Client: What is the target, and where does the binder sit?

Consultant: It is an N-acetyltransferase domain-containing protein from Actinomycetota. The binder, an 86-residue minibinder, lies along a strand near the target's N-terminus and a neighboring helix. All structures and binding effects here are computed, not measured experimentally.

Client: Here is the target: MNPTVLIDRATEADLPAILALEETGFSASSRWVAASWSPELSGADHLVSAARAPDGVVLGVAAFQQIAEVADLNRVVVAASARGQGLGRALVAEGLAWAAERGAERMLLEVEWANEPALALYRGLGFVVISHRVNYYGTNRDALVMQRELVRGEAIA

And the starting binder: GKMLSRNIFFLPRSKEKNLEELVERLKKIEGVKSAKLEYSEEFDNWRIFVIRDERADEEEIRRIVLEEMEGLGAIVAMFTEPIPEQ

In silico complex, binder last:
Amino acid sequence: MNPTVLIDRATEADLPAILALEETGFSASSRWVAASWSPELSGADHLVSAARAPDGVVLGVAAFQQIAEVADLNRVVVAASARGQGLGRALVAEGLAWAAERGAERMLLEVEWANEPALALYRGLGFVVISHRVNYYGTNRDALVMQRELVRGEAIA
Amino acid sequence: GKMLSRNIFFLPRSKEKNLEELVERLKKIEGVKSAKLEYSEEFDNWRIFVIRDERADEEEIRRIVLEEMEGLGAIVAMFTEPIPEQ
């Protein structure tokens, strides 16, 4: 029997699990800390979604914000043990759907230019590169700005 | 007026008849004001929109939906948002 993964809204109660994901997925210089995550979890225009195993273990999270017609994907973290199962794609796809239902016209993100797995993921979801920001993440660590246009609520028309 | 919430479920492809039956089950929960099934061609998935008040147990709704998806290896998303009174 293949267990169903649930993606739903994370809350402050999930913060310890989110921080544990950060520790396994990022170096100390790259990881978000509690001070970064707390505003994402509590903000009225924010969504932090969590992918959960049936036993409640958090396998991945994504953070989104929407202001008016523009949504942003701020962070995606998937447990190393759960990678390769499509969770990153699912977290981003569900965030796109969330934003579209709220009237967003587009979603933006920044990604390091050399991060081929993330680029492939985002391109597969319809994101396209619209800008290049030199040294955004540090010397010789440029960012690509990617955008995906959203079709609001008429998907069933 | 009572405080209303909207639960939005994003479900993998499944037989439409089974999902219609699921929606009818959800409508029978005390406190559920409406439940609607919609297909998204953009995301190739099904969506169920449930409007409910505080009498409807969100955990019961979640459990019923997840039970329908059991054994499919599915990824199910559920989001809850308050609906302002107007």

How do they meet?

Consultant: Binder A74, V76 and M78 pair through their backbones with target V5 and I7. Binder side chains also rest against the target helix, around A90, E94, A97 and E101.

Client: What does M69L do?

Consultant: M69, in the binder's second helix, hydrogen-bonds to target T4 through its backbone. The replacement is predicted to strengthen binding, making this design the current lead. L69 only grazes T4, while binder R6 gains a salt bridge with target E94 and binder F10 moves from target E94 and A97 to A90. The benefit may therefore be indirect.

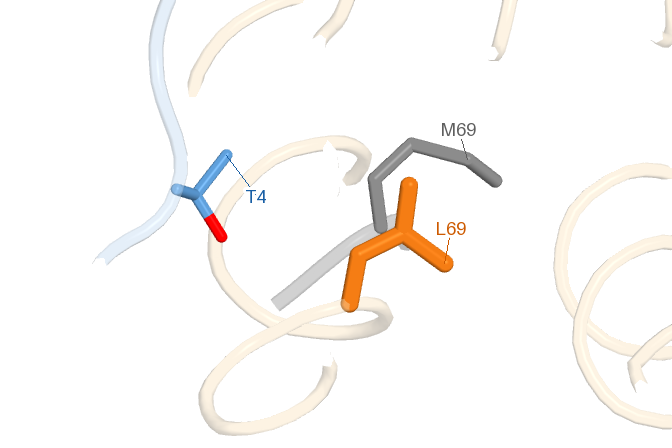
M69L near target T4, with the old side chain gray, the new one orange and target residues blue. Each close-up shows one of several predicted models, with close polar atoms joined by dashes; the text follows the consensus of the predictions, so the two can differ.

Client: How about F79R?

Consultant: F79, on the binder's fourth strand, lies against target I7, D8, R9 and E94. This design is expected to be a weaker binder than the current lead. R79 forms a salt bridge with E94, but the binder shifts and its R6 loses target E94 and E101. The arginines may be competing for one acidic patch.

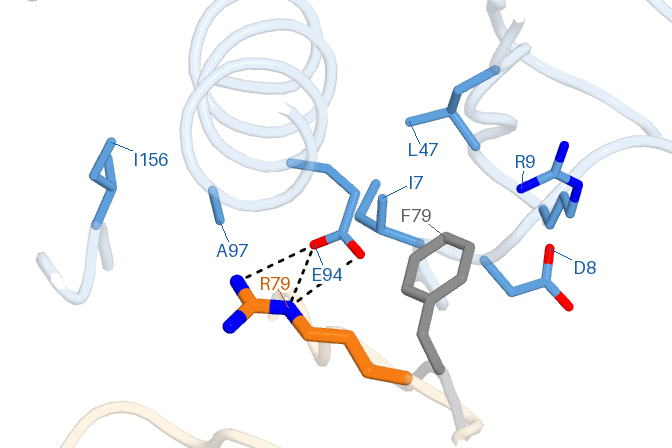
F79R with target I7, D8, R9, L47, E94, A97 and I156.

Client: And F49M?

Consultant: F49, on the binder's third strand, rests on target I156. Methionine is predicted to weaken binding sharply. No reliable binding arrangement emerges, so any reason is tentative, but a flexible chain may substitute poorly for a flat ring.

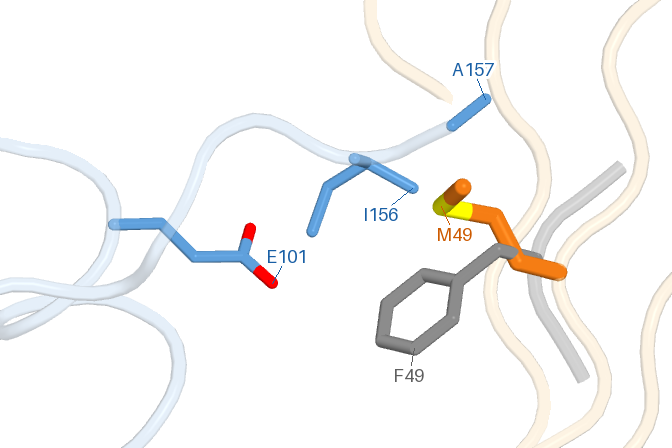
F49M overlaid on the earlier design's pose, near target E101, I156 and A157.

Client: What happens with R6V+E81V?

Consultant: R6, on the binder's first strand, forms salt bridges with target E94 and E101; binder E81 has no lasting contact. The pair is predicted to boost binding and becomes the current lead. V6 makes no consistent contact, while V81 leans on E101. Binder N7 now hydrogen-bonds to E94, and binder F9 takes over target A90 and A93 from F10. Removing an acid near E101 may help, but neither replacement can be credited alone.

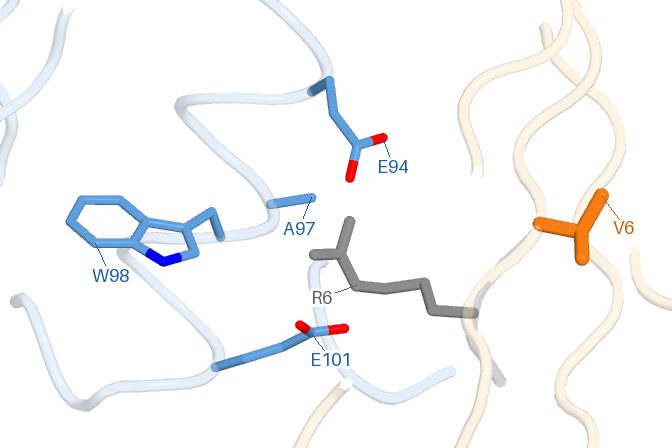
R6V with target E94, A97, W98 and E101.

Client: What does F79R do in this background?

Consultant: Here F79 contacts target I7, D8, R9, L47 and E94. The design is expected to be a much weaker binder. R79 pairs with target E94 and E101, but the binder shifts, and its N7 and F9 lose their new contacts. The salt bridges apparently cannot offset that. With R6 already gone, competition between arginines cannot be the whole explanation.

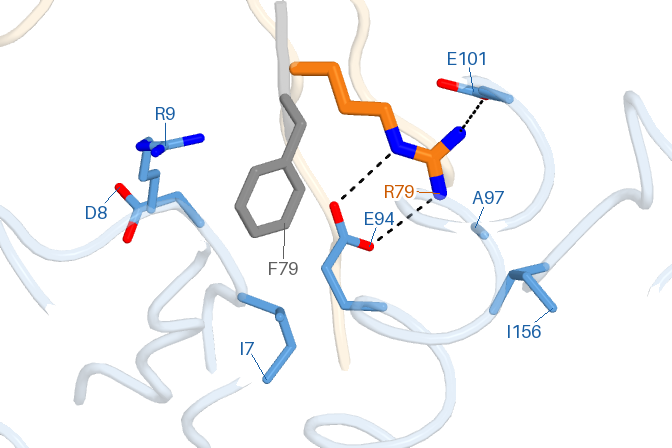
F79R with target I7, D8, R9, E94, A97, E101 and I156.

Client: What about E42R+F79Y?

Consultant: E42, in a binder loop, forms a salt bridge with target R148, and F79 has the contacts just described. Together the replacements are predicted to diminish binding greatly. R42 puts positive charge beside R148. Y79 moves toward target E94, A97, W98 and E101, hydrogen-bonding to E101 and the W98 backbone. Charge repulsion is a plausible cause, though the two effects cannot be separated.

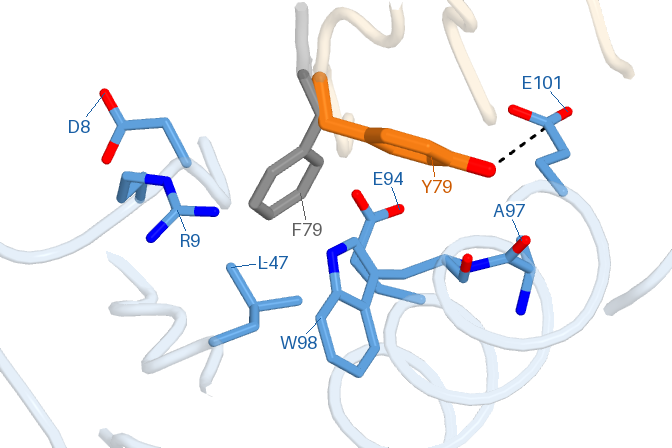
F79Y with target D8, R9, L47, E94, A97, W98 and E101.

Client: How does A74G fare?

Consultant: A74, in the loop before the binder's fourth strand, shares a backbone hydrogen bond with target V5. Binding is predicted to weaken substantially. G74 keeps that bond, and binder R62 even gains a salt bridge with target D8, so contacts do not explain the loss. Glycine may leave the loop too mobile.

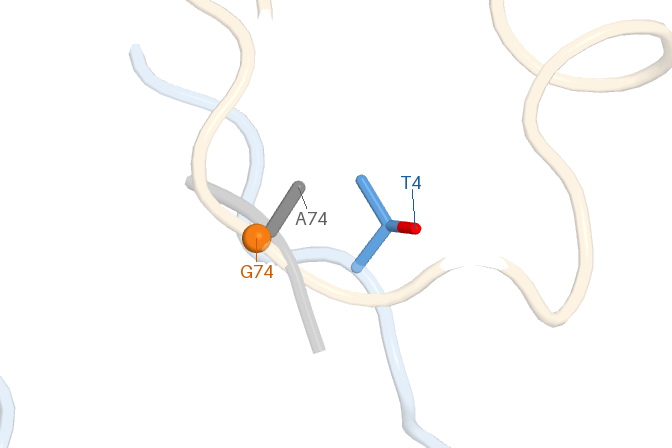
A74G beside target T4.

Client: And F49Y?

Consultant: In the current lead, F49 touches target A157. Predicted binding is essentially unchanged, so F49 stays. Y49 rests on neighboring target I156. Taken with the methionine result, this suggests the aromatic ring matters and an added hydroxyl is tolerated.

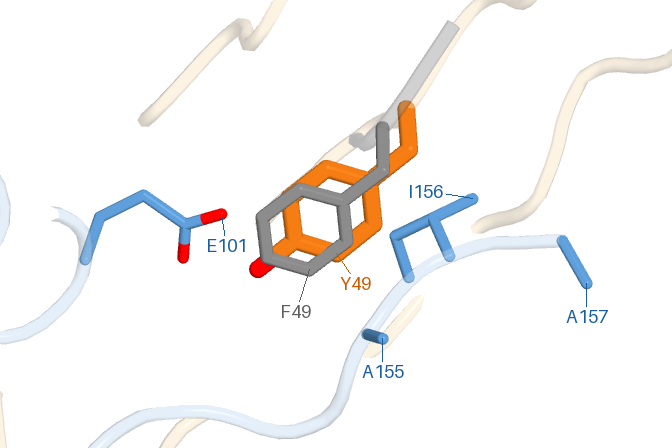
F49Y with target E101, A155, I156 and A157.

Client: What comes of R62Q+L66A?

Consultant: Both are in the binder's second helix, where R62 brushes target D8 and L66 sits against target L6. This is expected to be a far weaker binder. Its placement on the target is uncertain. Losing leucine's hydrophobic bulk could be responsible, as could losing the positive charge near D8.

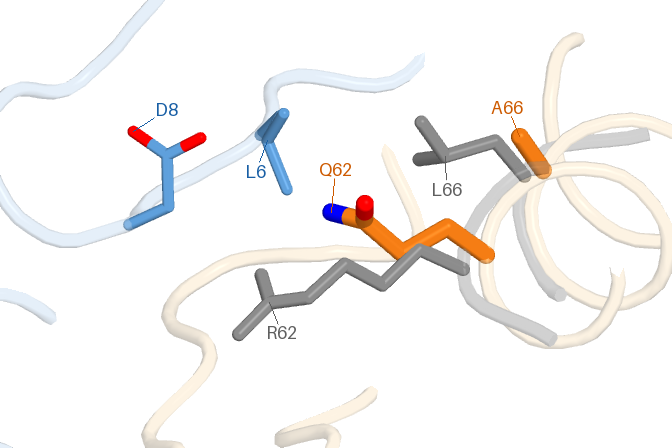
R62Q+L66A overlaid on the earlier design's pose, near target L6 and D8.

Client: What does E38D do?

Consultant: E38, on the binder's second strand, only just reaches target A157. The replacement is predicted to leave binding about the same and is not kept. D38 has no stable target contact. Shortening a peripheral side chain while keeping its charge probably matters little.

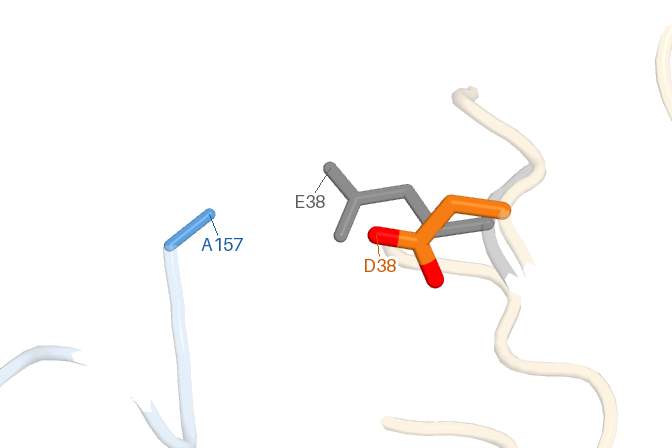
E38D near target A157.

Client: How about R47I?

Consultant: R47, on the binder's third strand, also has only a glancing contact with target A157. Isoleucine is predicted to diminish binding severely. I47 makes no lasting contact, but so small a change hardly explains the result. Arginine may support the binder's fold or complement nearby acidic residues.

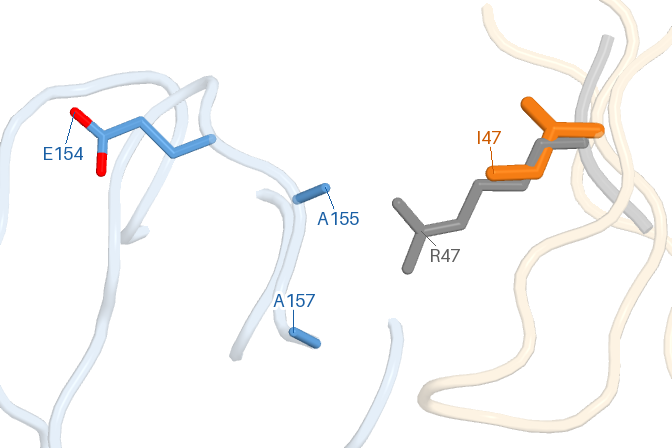
R47I with target E154, A155 and A157.

Client: And F10Q?

Consultant: F10, in a binder loop, now lies against target G86. The design is expected to be a stronger binder and becomes the current lead. Q10 hydrogen-bonds to the backbone of target Q85. A polar side chain may suit this loop's exposed backbone better than a hydrophobic ring does.

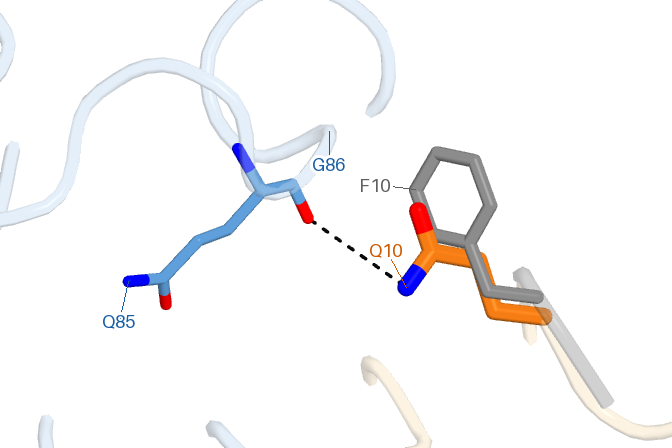
F10Q with target Q85 and G86.

Client: What happens with A77D?

Consultant: A77, on the binder's fourth strand, nestles against target I7 and E94. Aspartate is predicted to weaken binding drastically. There is no dependable model of the complex, but forcing a larger, negative group between a hydrophobic residue and another acid is probably costly.

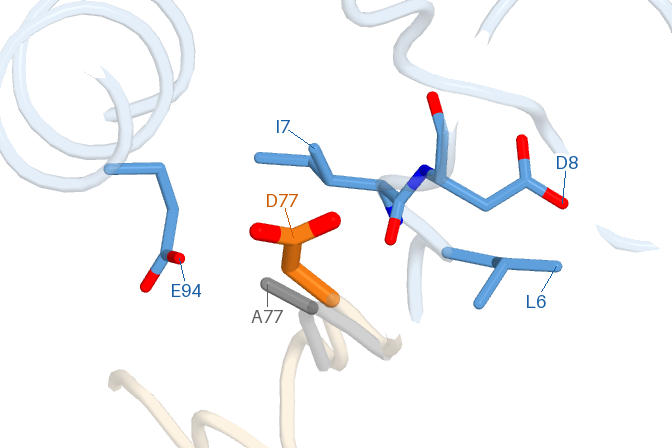
A77D overlaid on the earlier design's pose, near target L6, I7, D8 and E94.

Client: What does F79R do with Q10 present?

Consultant: F79 here touches target I7, D8, R9 and L47. The replacement is predicted to strengthen binding, and this design becomes the current lead. R79 lies against target E94 and W98 and forms salt bridges with E94 and E101, this time without displacing the binder. Only F10Q distinguishes this background from the previous F79R attempt. It may let the binder accommodate arginine, though the contacts do not show how.

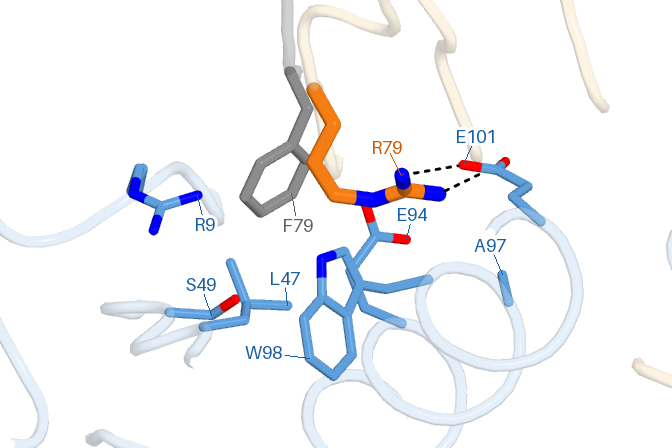
F79R with target R9, L47, S49, E94, A97, W98 and E101.

Client: What about S5V+Q10N?

Consultant: S5, on the binder's first strand, skims target E101, while Q10 now only lightly touches target Q85 and G86. This is expected to be a weaker binder. V5 still hardly reaches E101, and N10 hydrogen-bonds to the Q85 backbone, so that bond is no guarantee of improvement. Binder M3 and F49 lose target I156, and binder F43 loses target A93. Those losses may explain it, and either replacement could be responsible.

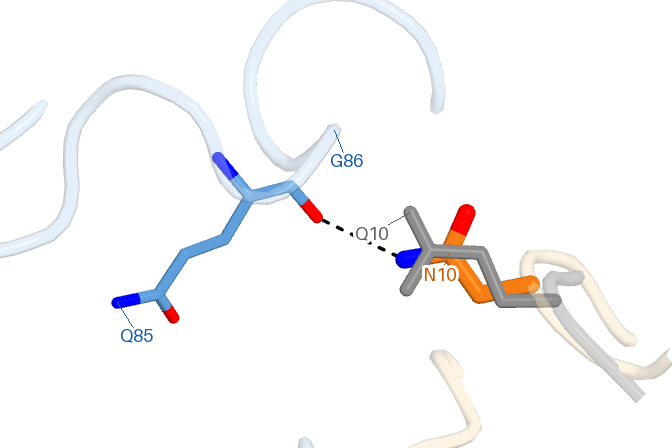
Q10N with target Q85 and G86.

Client: How does G73M fare?

Consultant: G73, in a binder loop, uses its backbone to hydrogen-bond with target N2 and T4. The replacement is predicted to diminish binding. M73 keeps the T4 bond and leans on N2, but loses the backbone pairing with N2. Glycine may allow a backbone shape that methionine adopts less readily.

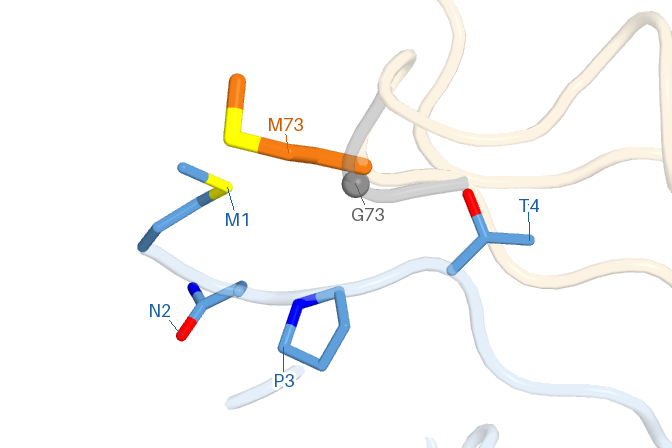
G73M with target M1, N2, P3 and T4.

Client: And R79V?

Consultant: Binder R79 holds salt bridges with target E94 and E101 and contacts W98. Valine is predicted to weaken binding greatly. V79 touches only E94, and binder F43 loses target A93. A short, neutral side chain seems to supply neither arginine's charge pairing nor phenylalanine's broad packing.

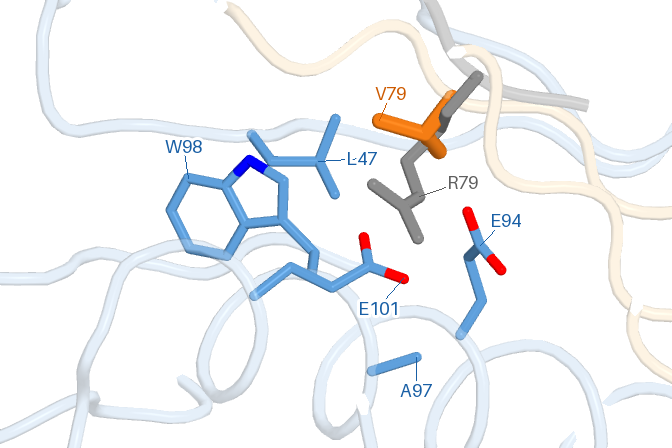
R79V with target L47, E94, A97, W98 and E101.

Client: Which design is best overall?

Consultant: The one carrying R6V+F10Q+M69L+F79R+E81V. It is expected to be a much stronger binder than the start, and its interface is modelled with confidence.

Its sequence is: GKMLSVNIFQLPRSKEKNLEELVERLKKIEGVKSAKLEYSEEFDNWRIFVIRDERADEEEIRRIVLEELEGLGAIVAMRTVPIPEQ

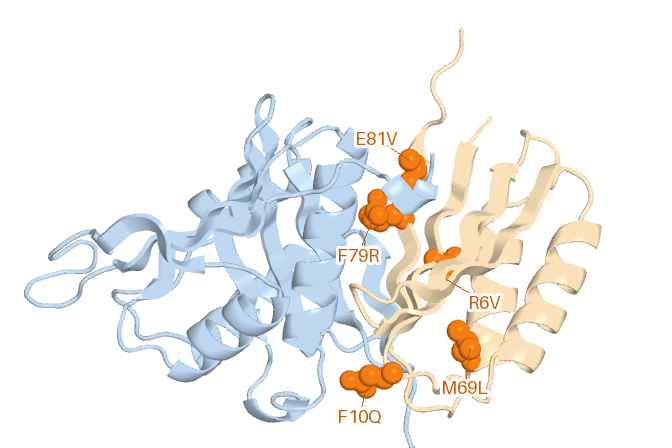
The final complex, with the target pale blue, the binder pale orange and side chains that differ from the start as orange spheres.

Client: So what does this target want from a binder?

Consultant: The predictions favor backbone pairing from binder G73, A74, V76 and M78 to target N2, V5 and I7, with glycine at 73 and alanine at 74 and 77. Hydrophobic side chains surround that pairing in the best model: binder I75 against target I7 and A90, L66 against target L6, and F9 and F43 against the target helix. Leucine is preferred to methionine at binder position 69, an aromatic ring at 49, and glutamine to phenylalanine at 10. Valines at 6 and 81 are favored as a pair.

Among charged residues, the predictions support keeping binder R47 and, less certainly, E42 opposite target R148. Arginine at binder position 79 suits target E94 and E101, but only in the background where the binder stays in place.

They disfavor an acid at binder position 77, methionine at 49 or 73, glycine at 74, isoleucine at 47, valine at 79, and trimming R62 and L66 together. Above all, they suggest avoiding a new salt bridge that comes at the expense of the surrounding contacts.